# A nanobody against 4-hydroxybenzoyl-CoA thioesterase

The target was 4-hydroxybenzoyl-CoA thioesterase from Azospirillum.

Target sequence: MPAFVTQRAVRFSDCDPAGIVYFPRCFDLMNGVVEDWWTAMGFPWRTTIPERRLGLPTAVMTTEFLAPSFLGDPLTCSLTVVRIGGASLDLRHEVRSDGQLRFRAAQTVVCTSLDTHKSQPWPEDVRSAFAAYLESPHAHDPSA

Starting nanobody, numbered sequentially along the chain: EVQLVESGGGLVQAGGSLRLSCVASGIDISSNRMAWYRQPPGNERDWVATIYKDDTYYADSVKGRFTVSRDNAKNTLYLQMNSLEPEDTATYYCWDLTNPIWGQGTLVTVSS

Computed backbone of the complex, before any changes:
């Protein structure tokens, strides 16, 4: 399956006093997974964003919190591409521990120019790399 | 036809070293984003390392032990694996992120 998969662990700083993950930390975790995904594709944000002047704002994020996660839990984070638009990208996050789905999210990212702050088409090399993670070959949006 | 063929896998004791090769044909990989992935038995594929131009990137679990490189004259991608641990046991695949195809993989078994 064409997914980006990475491992995390629930740390003390992620939790409320009862050792249960505090929900805003889930978003920081998912953002880090996206960043690591871009690094794995050879487009680390540290250099890519300033060199190409790309902004990657999240336009929409829908999250379902399905089961609690506890201090020390191992987390398996998976990321797939649902749809590649001309200037947008739809991602699916799934976060599991020992096979149990703990939370999941749908995220839409928009390609913007840091010079104009307007949406722009994905650079072709970046767009080509997204295709390797497309969960359905027919989900690609040809209106690019 | 575009092909990526991995080789160099085998059985090695913990603490040992192996060098994997990925020979590309039908494309010139010298300027492509190339990566190594691995699939442990019964698990999903994990990213290992990426090379683009002179820049290299590594997963935390292999950083300092593995080195990705390439020989443009031979159109070949390499993964040098040192200080191998049983957790490194997996089928290793090379991947061309620019032309997303997988090879058949090469099995690495690290015995304790």
């Amino acid at each position: 399956m064409p997914a980006f998969v990475t491992q995390r662990a629930v740390r003390f700083s992620d939790c409320d006093p009862a050792g249960i993950v505090y929900f805003p930390r889930c978003f920081d975790l998912m953002n880090g997974v996206v960043e690591d995904w871009w690094t794995a594709m050879g487009f680390p944000w540290r250099t890519t964003i300033p060199e190409r002047r790309l902004g990657l704002p999240t336009a929409v994020m829908t999250t379902e919190f399905l089961a609690p996660s506890f201090l020390g839990d191992p987390l398996t984070c998976s990321l797939t591409v649902v749809r590649i638009g001309g200037a947008s990208l739809d991602l699916r996050h799934e976060v599991r521990s020992d096979g149990q789905l703990r939370f999941r999210a749908a995220q839409t990212v928009v390609c913007t120019s840091l010079d104009t702050h307007k949406s722009q088409p994905w650079p072709e090399d970046v767009r080509s790399a997204f295709a390797a993670y497309l969960e359905s070959p027919h989900a690609h949006d040809p209106s690019a | 036809e575009v092909q990526l063929v991995e080789s160099g896998g085998g059985l090695v004791q913990a603490g040992g070293s192996l060098r994997l090769s990925c020979v590309a044909s039908g494309i010139d990989i010298s300027s492509n984003r190339m990566a190594w992935y691995r699939q442990p038995p019964g698990n999903e594929r994990d990213w290992v390392a990426t090379i683009y131009k002179d820049d290299t990137y590594y997963a935390d679990s292999v950083k300092g032990r593995f080195t990705v490189s390439r020989d443009n004259a031979k159109n070949t991608l390499y993964l040098q694996m040192n200080s191998l641990e049983p957790e490194d046991t997996a089928t290793y695949y090379c991947w061309d992120l620019t032309n997303p195809i997988w090879g058949q993989g090469t099995l690495v078994t690290v015995s304790s």

All structures and changes in binding described here were predicted by computation, and none was measured.

## CDR3 near target Ser128

The first mutant changed binder Thr98 to Ser, in CDR3, and its predicted binding was stronger. The starting nanobody could not be placed reliably on the target, whereas the mutant could, with Ser98 just grazing target Ser128. Serine keeps the hydroxyl of threonine but lacks its methyl group, which may have let the loop settle more easily; so faint a contact did not itself explain the gain. This mutant became the template, the design on which further mutations were made.

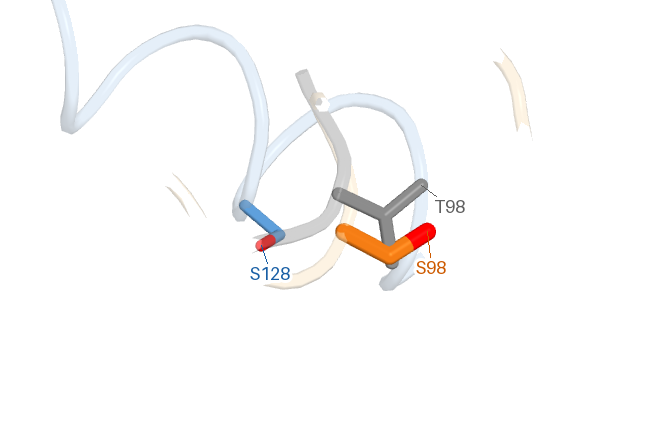
Thr98 to Ser beside target Ser128, with the old side chain in gray, the new one in orange and the target in blue. Throughout, dashed lines are the polar contacts of just the one model drawn; the discussion ignores those that don't recur across predictions.

## CDR2 and the target stretch from Thr39 to Pro44

Changing Thr50 to Lys, in CDR2, made predicted binding much weaker. Thr50 had formed a hydrogen bond to the backbone of target Ala40, and with lysine the model found no dependable binding arrangement. A short hydroxyl side chain can reach a backbone only from close by, so the site probably left little room for a long, charged one. The template kept Thr50.

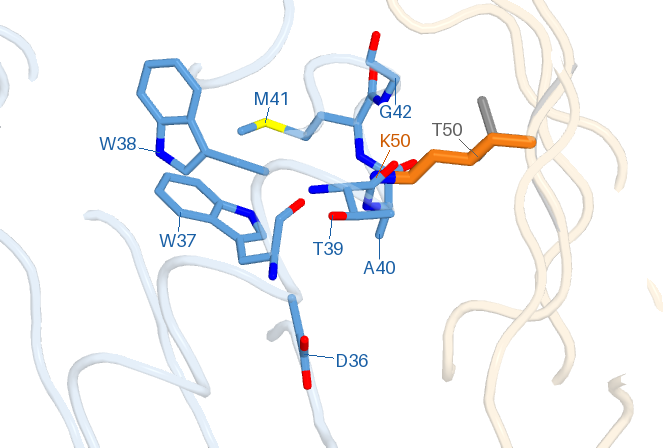
Thr50 to Lys, overlaid on the template's pose, with target residues Asp36 through Gly42.

Predicted binding was also weaker when CDR2 residue Tyr57 was changed to Asp. The tyrosine had rested against target Thr39 and Pro44, while the mutant's position on the target was uncertain. A threonine methyl and a proline ring are good partners for an aromatic face, and a small carboxylate that prefers water was presumably a poor substitute.

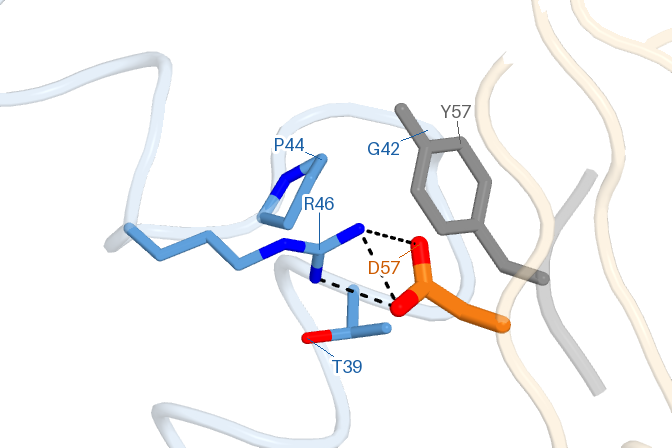
Tyr57 to Asp, with target Thr39, Gly42, Pro44 and Arg46.

The mutation of Tyr57 to Leu gave much weaker predicted binding than the template. No well-defined complex remained in which to follow the contacts with target Thr39 and Pro44. Since leucine is nonpolar, hydrophobicity alone appeared insufficient here, and the shape or reach of tyrosine probably mattered. Tyr57 stayed.

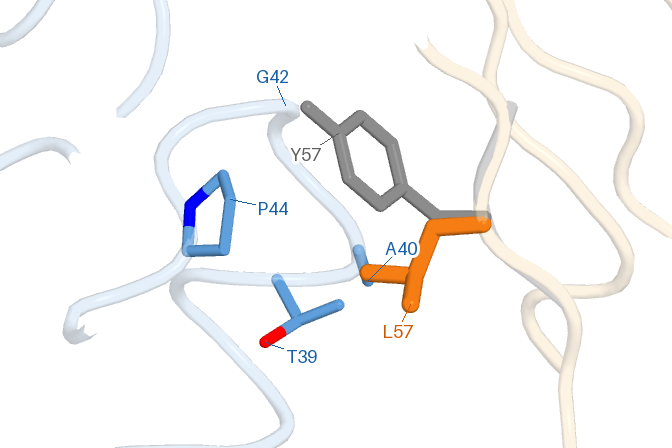
Tyr57 to Leu, superimposed on the template's pose, with target Thr39, Ala40, Gly42 and Pro44.

## Contacts around target Ala132, Pro44 and Met41

Changing Pro100 to Lys, in CDR3, left predicted binding essentially unchanged. Proline had touched target Ala132, and lysine lay against both Ala131 and Ala132, presumably through its methylene chain. Elsewhere, binder Thr50 gained packing against target Ala40, while binder Arg33 lost its salt bridge to target Asp125. These shifts may have cancelled out, or each may have counted for little. The template retained proline.

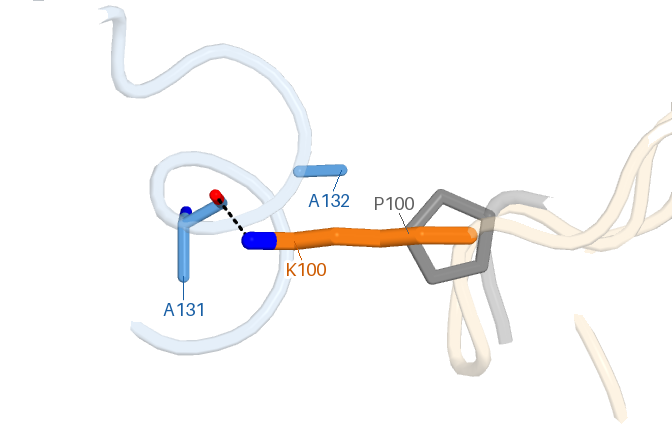
Pro100 to Lys near target Ala131 and Ala132, with the template overlaid on the mutant's pose.

With Tyr57 changed to Val, predicted binding was much weaker. The template's ring had spanned target Thr39 and Pro44, but the valine mutant could not be positioned with any certainty. Valine is short and branched near the backbone, so it probably could not cover the same surface, in keeping with the result for leucine.

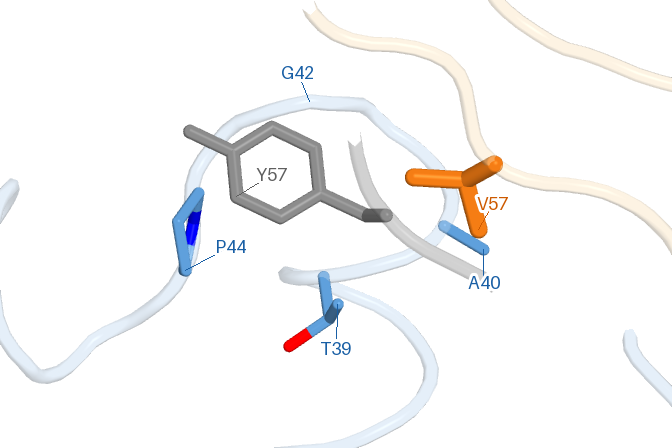
Tyr57 to Val, with target Thr39, Ala40, Gly42 and Pro44.

In CDR3, mutating Leu97 to Met weakened predicted binding. Leucine had made a nonpolar contact with target Met41, and the mutant had no reliable placement. The two side chains are similar in size and both hydrophobic, which suggested that the site preferred the compact, branched shape of leucine to a more flexible chain.

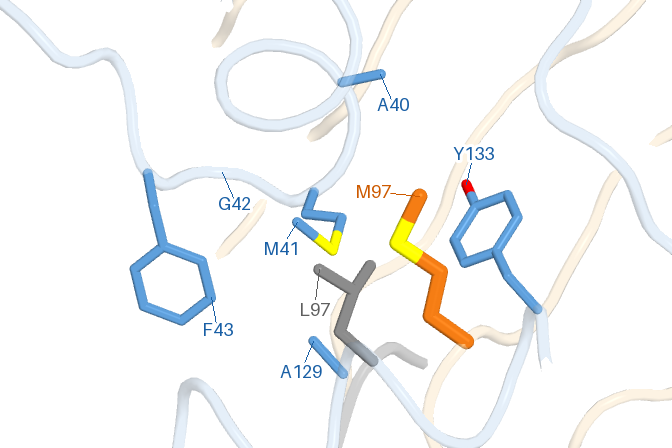
Leu97 to Met among target Ala40, Met41, Gly42, Phe43, Ala129 and Tyr133.

## CDR1 and CDR3 opposite target Met41 and Phe43

The CDR1 mutation Arg33 to Asn led to much weaker predicted binding. Arginine had hydrogen-bonded to the backbone of target Gly42, lain against Gly42 and Phe43, and formed a salt bridge with Asp125, although it also sat near the like charge of target Arg52. With asparagine, no convincing complex emerged. The short amide probably gave up arginine's favorable contacts while offering little to the target's phenylalanine ring.

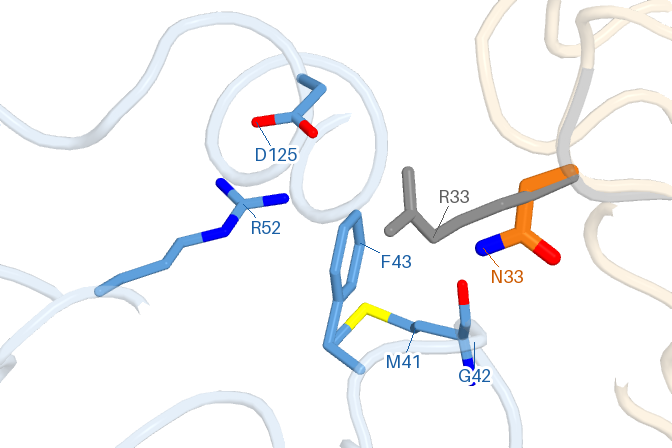
Arg33 to Asn, overlaid on the template's pose, with target Met41, Gly42, Phe43, Arg52 and Asp125.

Predicted binding was weaker for Leu97 to Asp. Where leucine had met target Met41, the contacts of aspartate were unclear because the binding geometry was in doubt. Aspartate is branched somewhat like leucine, but taking its charge out of water to sit beside a methionine would be costly. The template still carried only the serine at position 98.

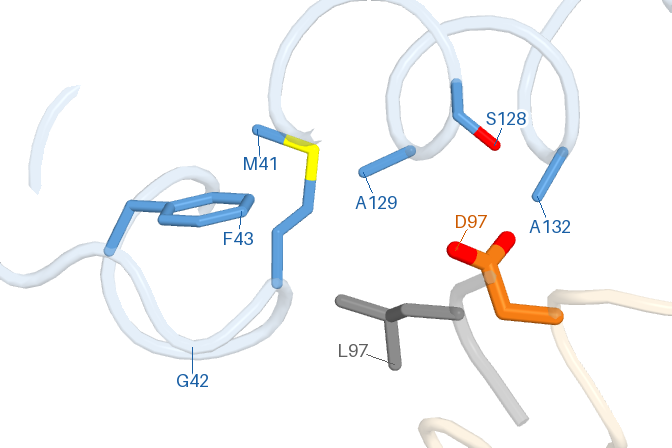
Leu97 to Asp, with target Met41, Gly42, Phe43, Ser128, Ala129 and Ala132.

Changing Arg33 to Ile made predicted binding much stronger. Of arginine's contacts, isoleucine kept only the one with target Phe43. It gave up the backbone hydrogen bond and the salt bridge, but also removed the positive charge near target Arg52. Its neighbors gained contacts: binder Tyr52 now leaned on target Phe43 and hydrogen-bonded to Asp125, and binder Thr50 settled against target Ala40.

Relief of charge repulsion was unlikely to be the whole explanation, since asparagine had removed the same charge. More probably, a compact hydrophobic side chain suited target Phe43 and left room for binder Tyr52 to take over as the partner of Asp125. This mutant became the template.

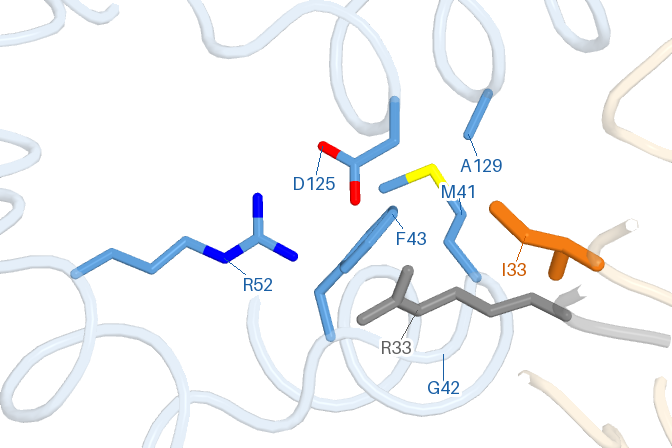
Arg33 to Ile, with target Met41, Gly42, Phe43, Arg52, Asp125 and Ala129.

On the new template, Leu97 to Ala gave much weaker predicted binding. Leucine by now touched both Met41 and Tyr133 of the target, bridging two helices, and the alanine mutant lacked a settled position. A single methyl group presumably could not fill the space between them, so leucine was kept.

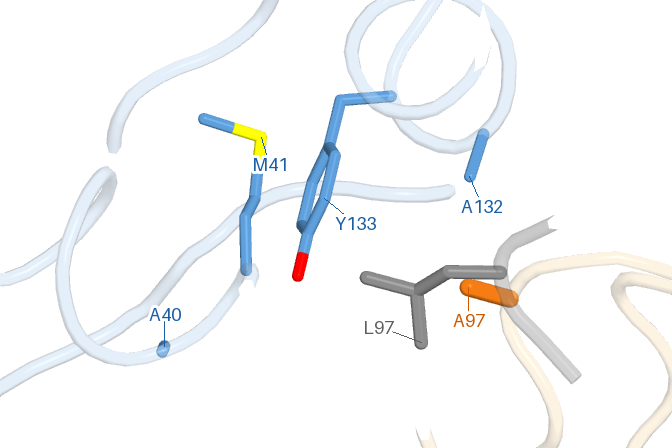
Leu97 to Ala, with target Ala40, Met41, Ala132 and Tyr133.

## The aspartates of CDR2 and CDR1

Predicted binding became stronger when Asp54 was changed to Gly, in CDR2. Neither residue made a lasting contact with the target, so the contacts did not explain the gain. Glycine allows backbone angles that are difficult for other residues and may have eased the turn between binder Tyr52 and Tyr57, though the loss of a negative charge could also have contributed. Gly54 joined Ile33 and Ser98 in the template.

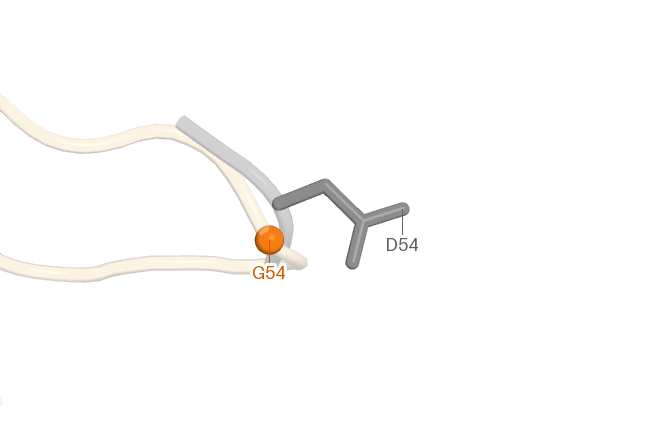
Asp54 to Gly, with no target residue near enough to be drawn.

Mutating Asp28 to Thr, in CDR1, made no appreciable difference to predicted binding. This position did not engage the target consistently with either side chain. Removing an acidic residue was thus apparently not a general benefit, and the mutation was not carried forward.

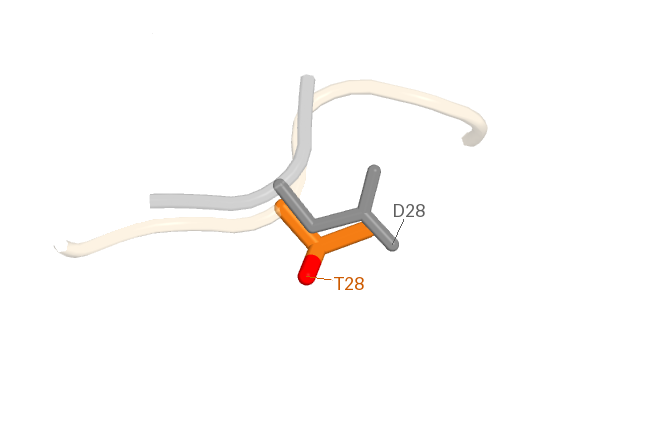
Asp28 to Thr, with no target residue within drawing range.

## Target Pro44 and the helix bearing Tyr133

The Tyr57 to His mutant was predicted to bind much more weakly. In this template the tyrosine covered target Gly42 as well as Thr39 and Pro44, whereas histidine left the complex poorly defined. Histidine retains a flat ring, but a smaller and more polar one, which probably matched this surface less well.

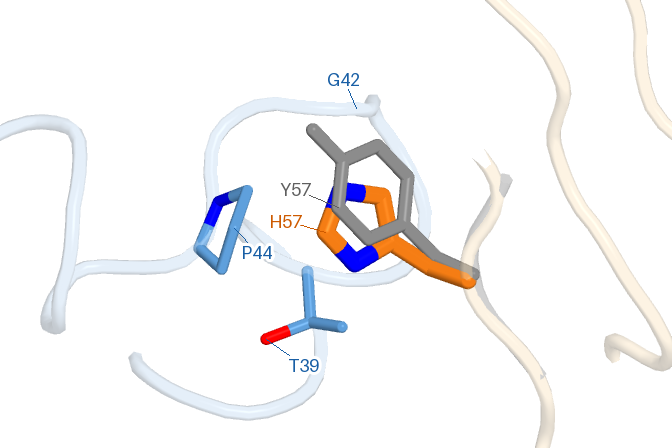
Tyr57 to His, superimposed on the template's pose, with target Thr39, Gly42 and Pro44.

Changing Tyr57 to Trp likewise made predicted binding much weaker. The fit against target Thr39, Gly42 and Pro44 gave way to an uncertain placement, perhaps because the indole was too bulky. Taken with aspartate, leucine, valine and histidine, this suggested that the site selected for the particular size and shape of tyrosine, beyond hydrophobic or aromatic character.

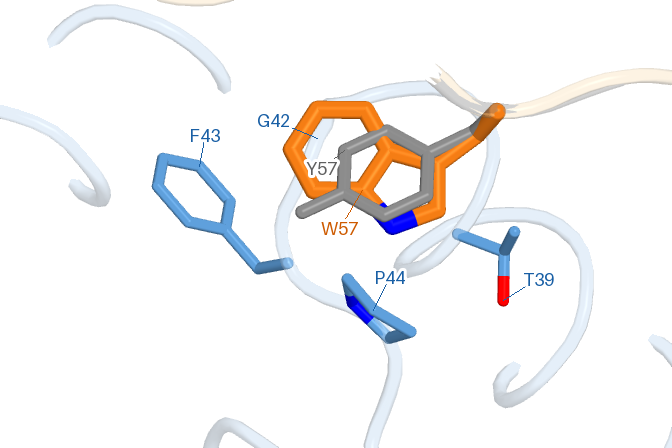
Tyr57 to Trp, overlaid on the template's pose, with target Thr39, Gly42, Phe43 and Pro44.

Much weaker predicted binding followed the mutation of Leu97 to Asn. Leucine had nestled among target Met41, Ala132 and Tyr133, and the mutant could not be reliably located on the target. A polar amide would probably find few hydrogen-bond partners in that largely nonpolar cluster. The methionine, aspartate, alanine and asparagine mutants together pointed to a need for hydrophobic bulk of a specific shape.

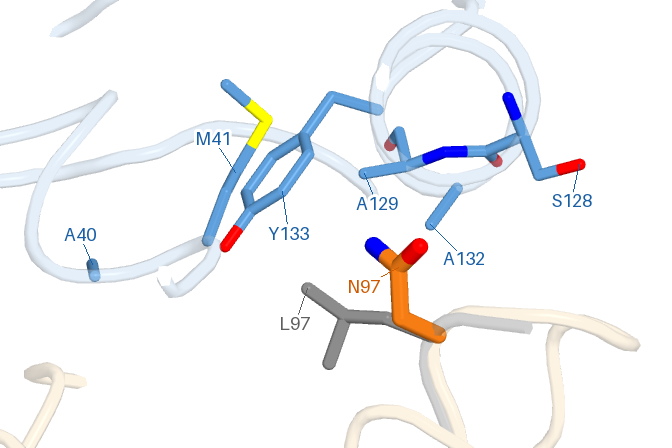
Leu97 to Asn, superimposed on the template's pose, with target Ala40, Met41, Ser128, Ala129, Ala132 and Tyr133.

## The interface as a whole

The best design combined Arg33 to Ile, Asp54 to Gly and Thr98 to Ser. Its predicted binding was much stronger than that of the starting nanobody, although its interface was modelled with only moderate confidence.

Final sequence: EVQLVESGGGLVQAGGSLRLSCVASGIDISSNIMAWYRQPPGNERDWVATIYKGDTYYADSVKGRFTVSRDNAKNTLYLQMNSLEPEDTATYYCWDLSNPIWGQGTLVTVSS

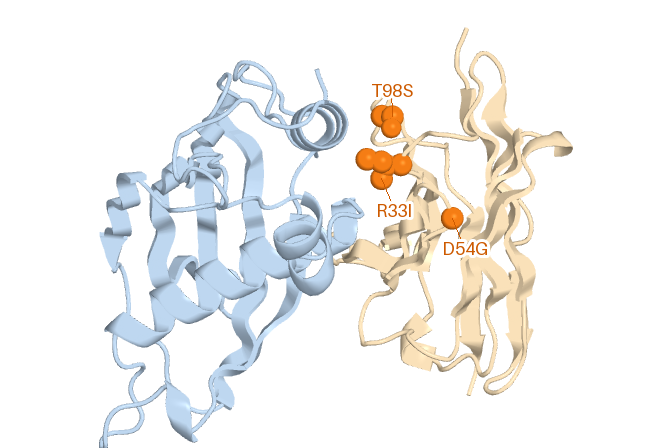
The final complex, with the target in pale blue, the binder in pale orange and the side chains that differ from the start as orange spheres.

The predictions favored a binder that covered target Thr39 through Pro44, and the helical surface from Asp125 to Tyr133, with closely fitted, mostly nonpolar side chains. They favored a compact hydrophobe, isoleucine, at binder position 33 against target Phe43; leucine at 97 among target Met41, Ala132 and Tyr133; and tyrosine at 57 over target Thr39, Gly42 and Pro44. Hydrogen bonds came from uncharged residues, linking binder Thr50 to the backbone of target Ala40, binder Tyr52 to target Asp125, and framework Tyr37 to target Tyr133.

Further packing joined binder Trp47 to target Thr39 and Ala40, binder Trp95 to target Ala132 and Tyr133, and binder Glu44 to target Val5. Like Tyr37 and Tyr52, these residues were never mutated, so their importance remained untested. At the margins, the predictions favored the small residues Ser98 and Gly54, and tolerated lysine at 100 and threonine at 28. They disfavored a long, charged side chain at 50, a short amide at 33, and every replacement tried for Tyr57 or Leu97, including chemically similar ones.